Interviewer: The surface this binder covers is a helix and nearby loops on a DUF192 domain-containing protein from Armatimonadota.

The target sequence is: MMRFLLLSTLMMATFLPAGAGTQGPPDSSLRLYPLKDLRVVKVGLGKVTIPCWLMDTRAKQAEGMMYLTASEVPMDKGMLFAFPDAQPRSFYNRNVTFDLDLAYIDAQGVAFKRIVLKAKSEKSVPSEKPAKYVLEMRAGAFKKLGIKSGSKFSIPKDAVGK

The starting minibinder, 69 residues long, is: MSDAEKLKEFSEDIFKEVEPKFSEETKQKILDFLLKNFPNIEEAKDEVSFAFVYYLKNGDLSLFEKMAQ

Co-folded model of the target and the binder:
Amino acid sequence: MMRFLLLSTLMMATFLPAGAGTQGPPDSSLRLYPLKDLRVVKVGLGKVTIPCWLMDTRAKQAEGMMYLTASEVPMDKGMLFAFPDAQPRSFYNRNVTFDLDLAYIDAQGVAFKRIVLKAKSEKSVPSEKPAKYVLEMRAGAFKKLGIKSGSKFSIPKDAVGK
Amino acid sequence: MSDAEKLKEFSEDIFKEVEPKFSEETKQKILDFLLKNFPNIEEAKDEVSFAFVYYLKNGDLSLFEKMAQ
């Protein structure tokens, strides 16, 4: 009786299908939410107003800055993530090809953690405290505006997460 | 157009970009799930959109598959 068992295990790397969010050159035509279709709200910081795309739904928030080029995001414009409740959050930059300044903001509009997300980084950075909002801008914008932990934002009441 | 027709039209644009392609039966089950559980059409659109972004990020159809059960 000379049975041999073929114990070879074929370990197949699963490749994402076309259009499955692979990291390639940025192409904003792949966005589910074109920037032109997003609502823009005015976020106050002292006497300064920051125009921000409002990410008020789970799908918009999951897409974030994915597929954008740096030139499509002006240094003086932000992306405001508005959640329905304050909870611990984690953000990464996996599908974004440029560095971002990020602020975790509490329900009172106070930034309590400021970080830099490096281009294409898959390392999630937790808020560690409940965040009601997140503000993202191109890296360097927070230094120019003086944004840091303790910064108080005036967020429009109708910038409500759904 | 009815909300069901609007949702079907919206969802077809998403389904065209998903691999492997859903059967027509699976697409209808997803639509029935959305109409049953999300009577506000904008919420239904957000749910199917979230499943699509999840698929794009993770290569994972599980959210669509749950809708089709």

How do they meet?

Designer: Through the binder's third helix. Its Asp46, Glu47, Phe50, Val53 and Lys57 lie along the target from Thr57 to Met66, while its Phe52 rests on target Leu32. Every structure and binding outcome here is predicted, not measured. Each design is compared with the parent sequence, meaning the best so far, and only improvements are carried forward.

Interviewer: What's the likely effect of V53F?

Designer: A predicted gain in binding, so it becomes the parent sequence. Phe53 keeps valine's contacts with target Ala62 and Glu63 and also reaches Leu32 and Ala59. The binder shifts, bringing its Ile14 against target Leu32 but drawing its Lys57 off Ala62 and Met66. Broader nonpolar coverage may outweigh that loss.

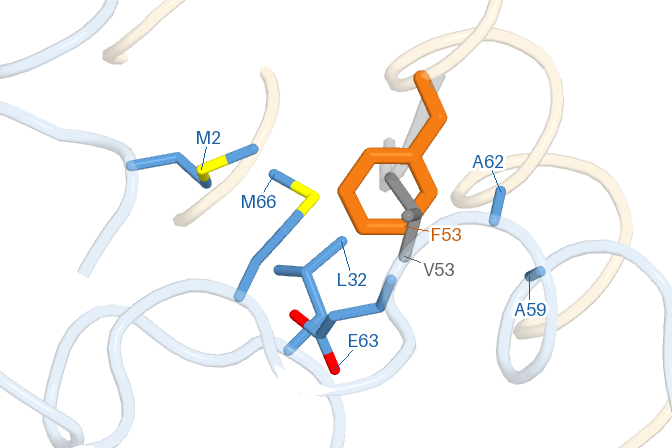
V53F is shown near target Leu32, Ala59, Ala62 and Glu63, with the old side chain gray, the new one orange and target residues blue. The close-ups each come from a single predicted structure, whose polar contacts are dashed; the text goes by what most predictions agree on, which may be fewer bonds.

Interviewer: Does E17K impair binding?

Designer: No, predicted binding improves greatly, and the substitution is kept. Glu17, in the binder's first helix, has no stable partner, whereas Lys17 hydrogen-bonds to the backbone of target Leu30 in an adjusted pose. Lysine can donate to a backbone carbonyl, as glutamate cannot, which plausibly anchors this helix.

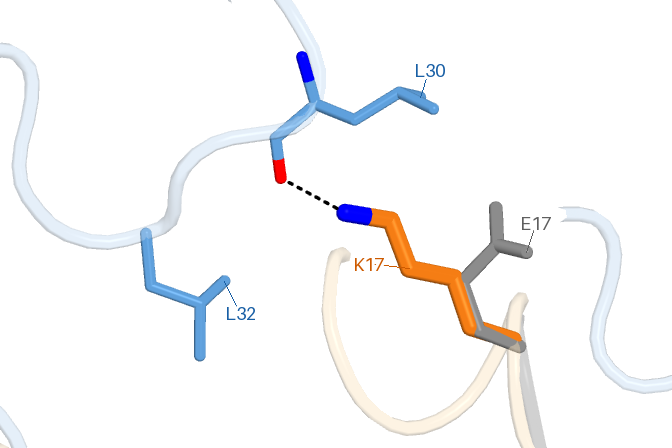
E17K is shown near target Leu30 and Leu32, with the old binder overlaid on the new pose.

Interviewer: Tighter or looser binding after K45V/K57W?

Designer: Looser, by prediction. In the third helix, Val45 sits closer against target Tyr33 than lysine does. Trp57 touches target Ala62 but gives up Lys57's hydrogen bond to the Leu10 backbone and its contacts with Met11 and Phe15. That trade may be costly, though neither substitution is isolated.

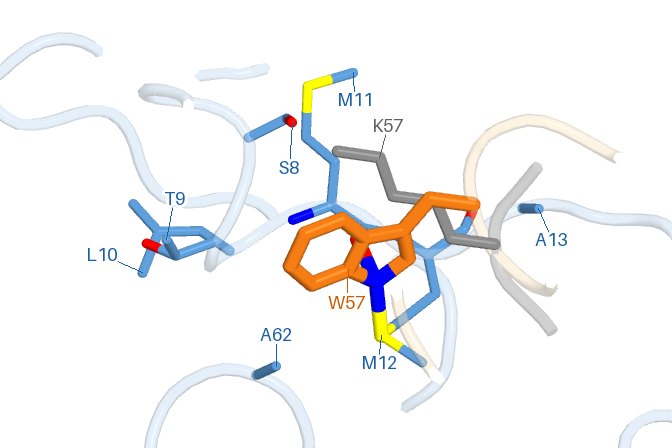
K57W is shown with target Leu10, Met11 and Ala62.

Interviewer: Would Y54F bind any differently from the parent sequence?

Designer: Essentially no differently in the model, so Tyr54 stays. This third-helix residue only grazes target Met11, and phenylalanine has no lasting contact. The hydroxyl appears to contribute little here.

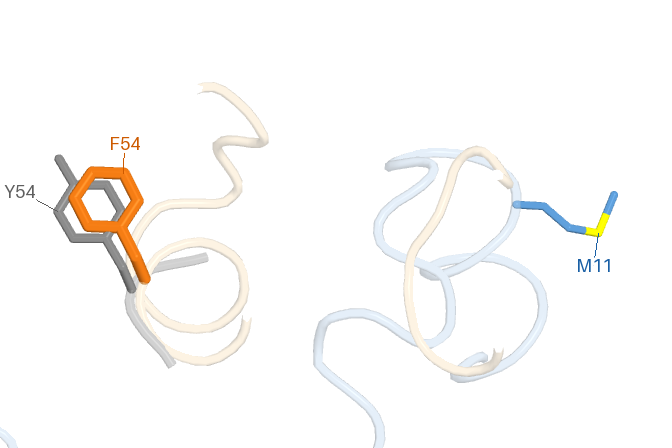
Y54F is shown beside target Met11.

Interviewer: What's the likely effect of F50W?

Designer: No real change is expected, so it isn't kept. Phe50 lies against target Met11, Arg58 and Ala59, while tryptophan shifts the pose and meets Arg58 and Ala62. The larger ring seems to exchange contacts for others of similar worth.

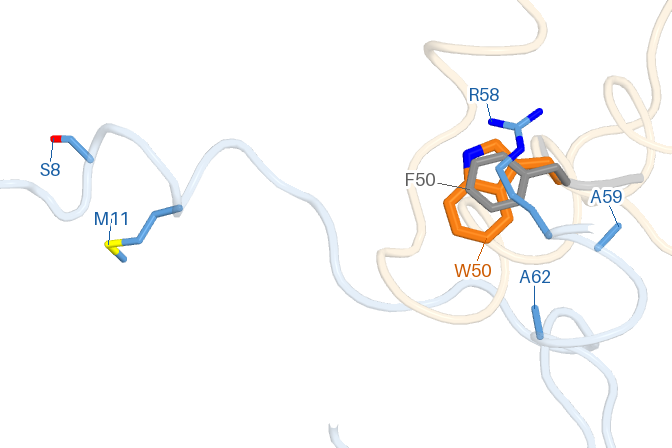
F50W is shown with target Met11, Arg58, Ala59 and Ala62.

Interviewer: Does L56E impair binding?

Designer: Yes, predicted binding is impaired. Leu56, in the third helix, nestles against target Leu16 and Pro17, while glutamate only brushes Ala18 and Gly19. A charged group is probably a poor match for that nonpolar patch.

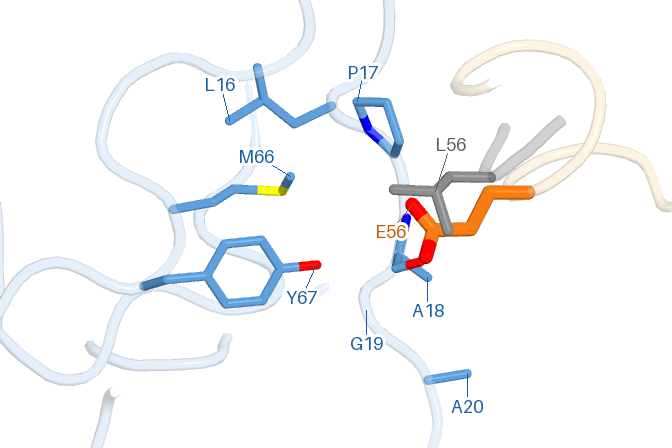
L56E is shown with target Leu16, Pro17, Ala18 and Gly19.

Interviewer: Tighter or looser after F50I/G59V?

Designer: Far looser, the prediction suggests, and the binder can't be placed reliably. Isoleucine removes the ring that covers target Met11, Arg58 and Ala59. Binder Gly59 makes no steady contact, but valine could strain its loop. Either might be responsible.

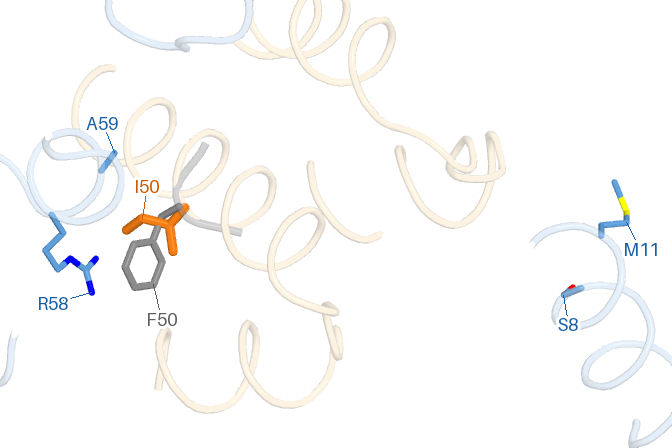
F50I is shown with target Met11, Arg58 and Ala59.

Interviewer: Would Y54W/L63V bind any differently?

Designer: Yes, it is expected to bind much more weakly. Position 54 loses its faint touch on target Met11, and position 63, in the fourth helix, has no stable target contact either way. The contacts don't explain this; the binder's own packing may be disturbed.

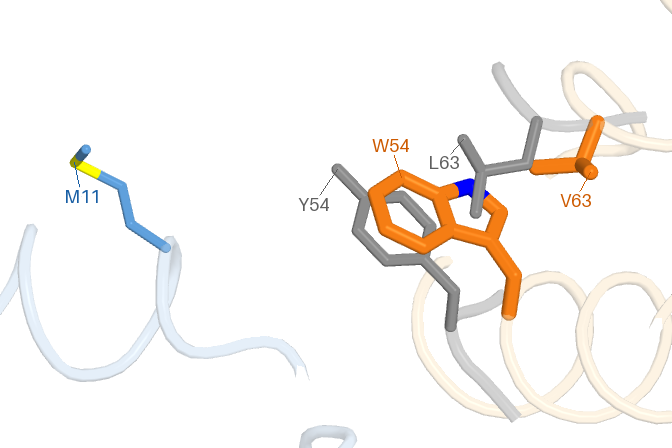
Y54W/L63V is shown with target Met11.

Interviewer: What's the likely effect of F53V/Y54F?

Designer: A computed gain, giving a new parent sequence. Val53 keeps only target Ala62 and Glu63, and Phe54 grazes Ala13. As the binder resettles, its Phe50 and Lys57 regain target Ala62 and its Leu56 meets Met66, though its Lys17 releases Leu30. Valine ranks below phenylalanine in the starting background, and Y54F alone is neutral, so the preference at 53 seems to depend on context.

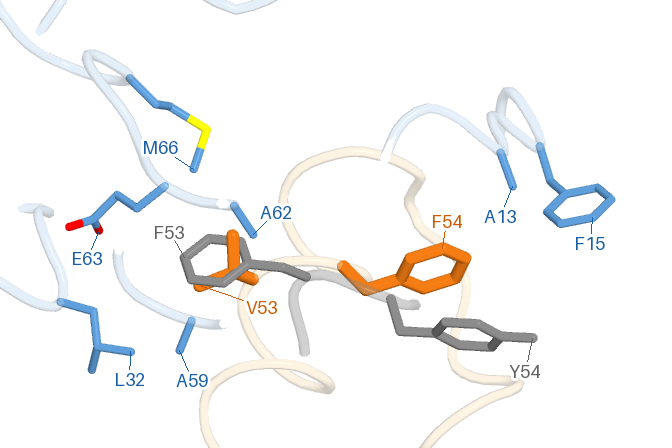
F53V/Y54F is shown with target Ala13, Leu32, Ala62, Glu63 and Met66.

Interviewer: Does A51F/L63D impair binding?

Designer: Yes, severely, in the prediction. The pose moves, yet neither binder position holds the target before or after, so direct contacts offer no explanation. Extra bulk in the third helix or a charge replacing leucine in the fourth could upset the fold.

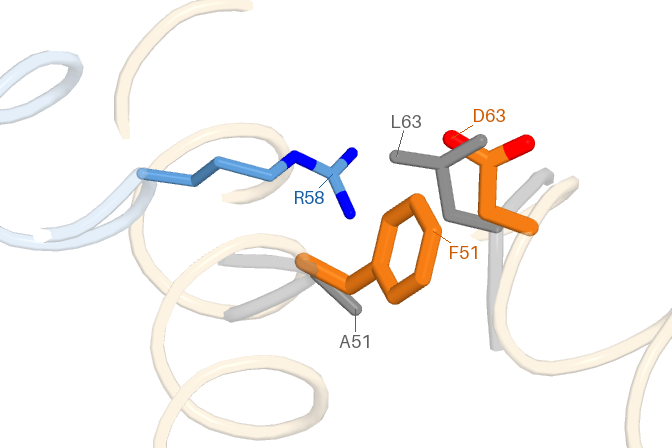
A51F/L63D is shown with target Arg58, with the old binder overlaid on the new pose.

Interviewer: Tighter or looser after D46E/F50Y?

Designer: Looser, as modelled. Glu46 keeps aspartate's hydrogen bonds to target Thr57 and the Ala59 backbone, adding one to the Arg58 backbone. Tyr50 touches the same residues as phenylalanine. The contacts don't account for the loss, though a more flexible acid or a partly buried hydroxyl might carry a cost.

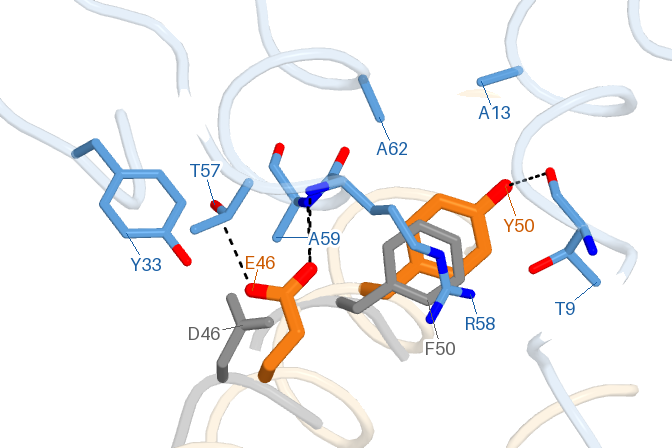
D46E/F50Y is shown with target Thr57, Arg58, Ala59 and Ala62.

Interviewer: Would D60W bind any differently?

Designer: Yes, more weakly by prediction. Asp60, in a binder loop, has no regular target partner, while tryptophan reaches target Leu16. That added contact doesn't explain a loss; perhaps the loop prefers a small polar residue.

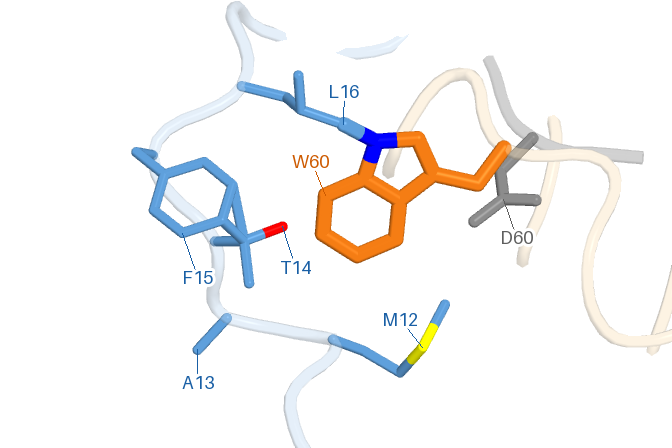
D60W is shown near target Phe15 and Leu16.

Interviewer: What's the likely effect of F10Y/K17R?

Designer: A predicted gain in binding, and both substitutions join the parent sequence. Neither old residue steadily contacts the target in the preceding pose. Now Tyr10 skims target Leu32 and Tyr33, Arg17 hydrogen-bonds to the Leu30 backbone, and binder Ile14 returns to Leu32. Together they appear to re-engage the first helix.

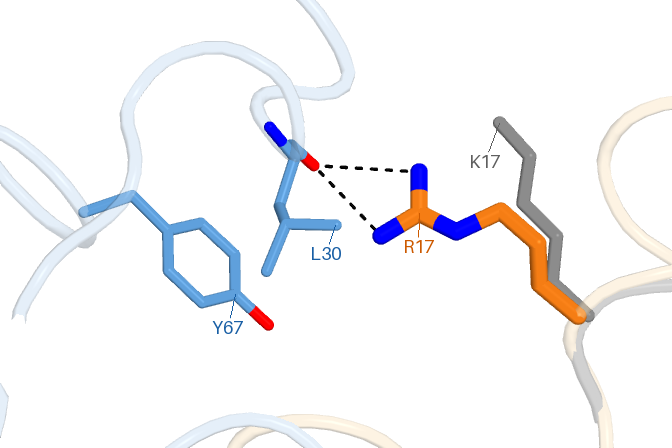
K17R is shown with target Leu30 and Tyr67.

Interviewer: Does E47Q/F52Y impair binding?

Designer: Yes, computed binding suffers. Neutral Gln47 loses glutamate's salt bridge to target Arg58, and Tyr52 only grazes Leu32, where phenylalanine sits snugly. Binder Arg17 also lets go of target Leu30. Any of these losses could contribute.

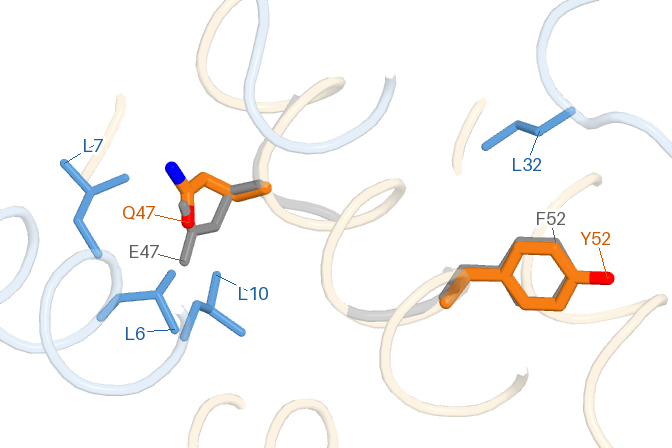
E47Q/F52Y is shown with target Leu6, Leu7, Leu10 and Leu32, with the old binder overlaid on the new pose.

Interviewer: Tighter or looser after D46N?

Designer: Looser is the prediction. Asn46 retains the hydrogen bonds to target Thr57 and the Ala59 backbone, although the pose shifts. Charge may be what matters: backbone amides at the start of a helix, as on the target here, often favor a negative partner.

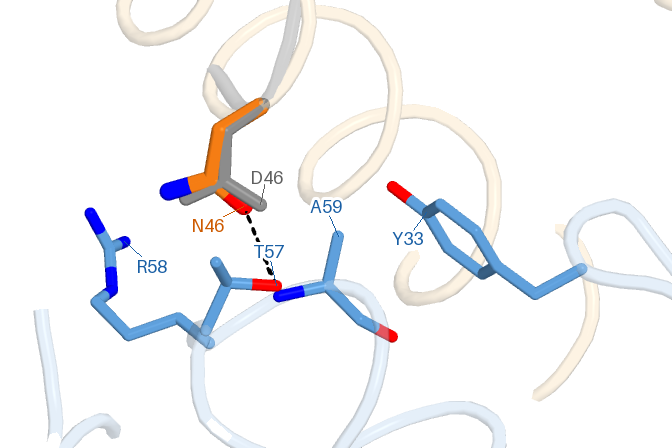
D46N is shown with target Thr57, Arg58 and Ala59, with the old binder overlaid on the new pose.

Interviewer: Would F52V/K57T bind any differently?

Designer: Yes, far more weakly in the model, with no dependable bound arrangement. In the parent sequence, Phe52 covers target Leu32, while Lys57 stretches along target Met66, Tyr92 and Asn95 and bonds to the Ala62 backbone. The short, branched replacements probably lack that reach and suit a helix less well.

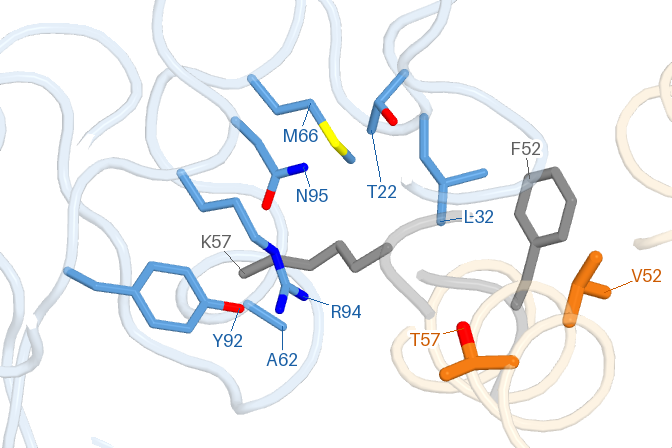
F52V/K57T is overlaid on the earlier pose, with target Leu32, Ala62, Met66, Tyr92 and Asn95.

Interviewer: What's the likely effect of Y10F/D46E?

Designer: An expected loss in binding. Phe10 gives up tyrosine's light touch on target Leu32 and Tyr33, and binder Ile14 leaves Leu32. Glu46 again adds a bond to the target's Arg58 backbone. Both designs containing Glu46 fall behind, but neither isolates it.

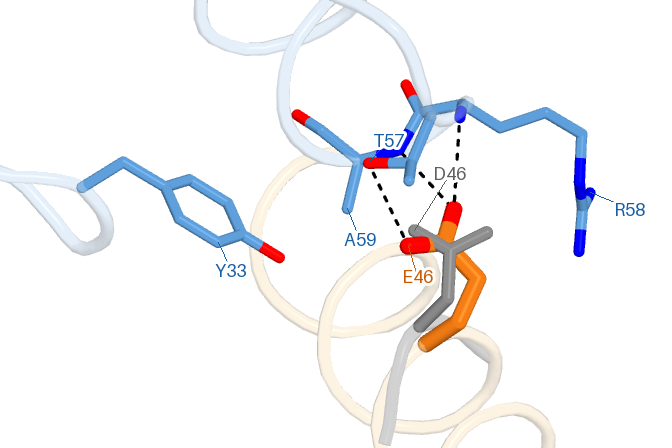
D46E is shown with target Tyr33, Thr57, Arg58 and Ala59.

Interviewer: Does R17Y impair binding?

Designer: Yes, it is expected to. Tyr17 bonds to the backbone of target Ser8 instead of Leu30. In the altered pose, binder Ile14 and Phe52 leave target Leu32, and binder Leu56 leaves Met66. The new bond seems a poor return for that packing.

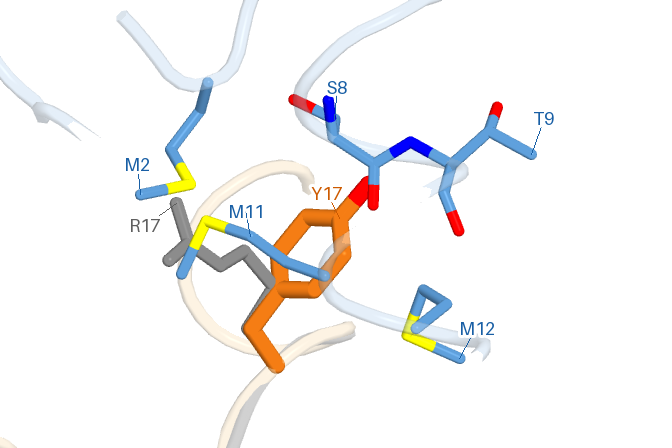
R17Y is shown near target Ser8, with the old binder overlaid on the new pose.

Interviewer: Tighter or looser after F50D/L56V?

Designer: Much looser by prediction, with no trustworthy placement. Aspartate puts a charge where Phe50 covers target Arg58, Ala59 and Ala62, and valine shortens the side chain that meets target Met66. Lost nonpolar packing is a likely cause, with each substitution's share unknown.

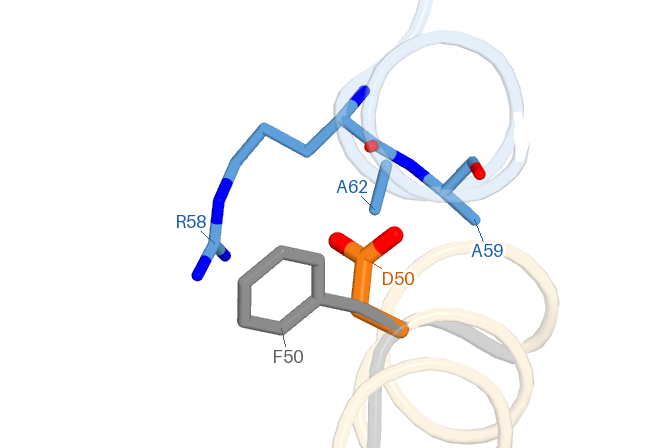
F50D is overlaid on the earlier pose, with target Arg58, Ala59 and Ala62.

Interviewer: Which design ranks highest overall?

Designer: The one reached with F10Y/K17R, which differs from the start by F10Y/E17R/Y54F. It is predicted to bind far better than the start, with a confidently modelled interface.

Its sequence is: MSDAEKLKEYSEDIFKRVEPKFSEETKQKILDFLLKNFPNIEEAKDEVSFAFVFYLKNGDLSLFEKMAQ

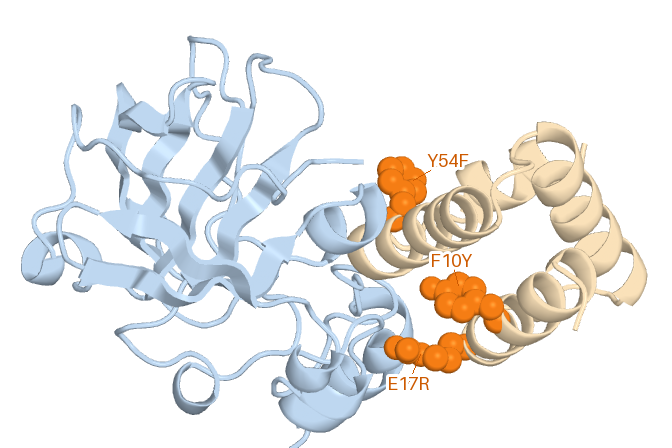
The final complex is shown with the target pale blue, the binder pale orange and side chains that differ from the start as orange spheres.

Interviewer: What does this target want from a binder?

Designer: The predictions favor a third helix with a nonpolar middle and charged ends. At one end, Asp46 meets target Thr57 and the Ala59 backbone, and Glu47 pairs with Arg58. In the middle, they favor phenylalanine or tryptophan at 50 over target Arg58 and Ala62, Phe52 on Leu32, a nonpolar residue at 53 sized to its context, and Leu56 on Met66. At the other end, the long Lys57 spans target Ala62 and the loop around Arg94.

They also favor a long, positive hydrogen-bond donor at binder position 17, facing the target's Leu30 backbone, with Ile14 and Tyr10 near target Leu32. They disfavor neutralizing Asp46, an acid at 56, tyrosine at 17 and tryptophan at 60. The largest predicted losses come from paired substitutions that remove the ring at 50 or 52, or replace the binder's Leu63, even though that residue has no steady contact with the target.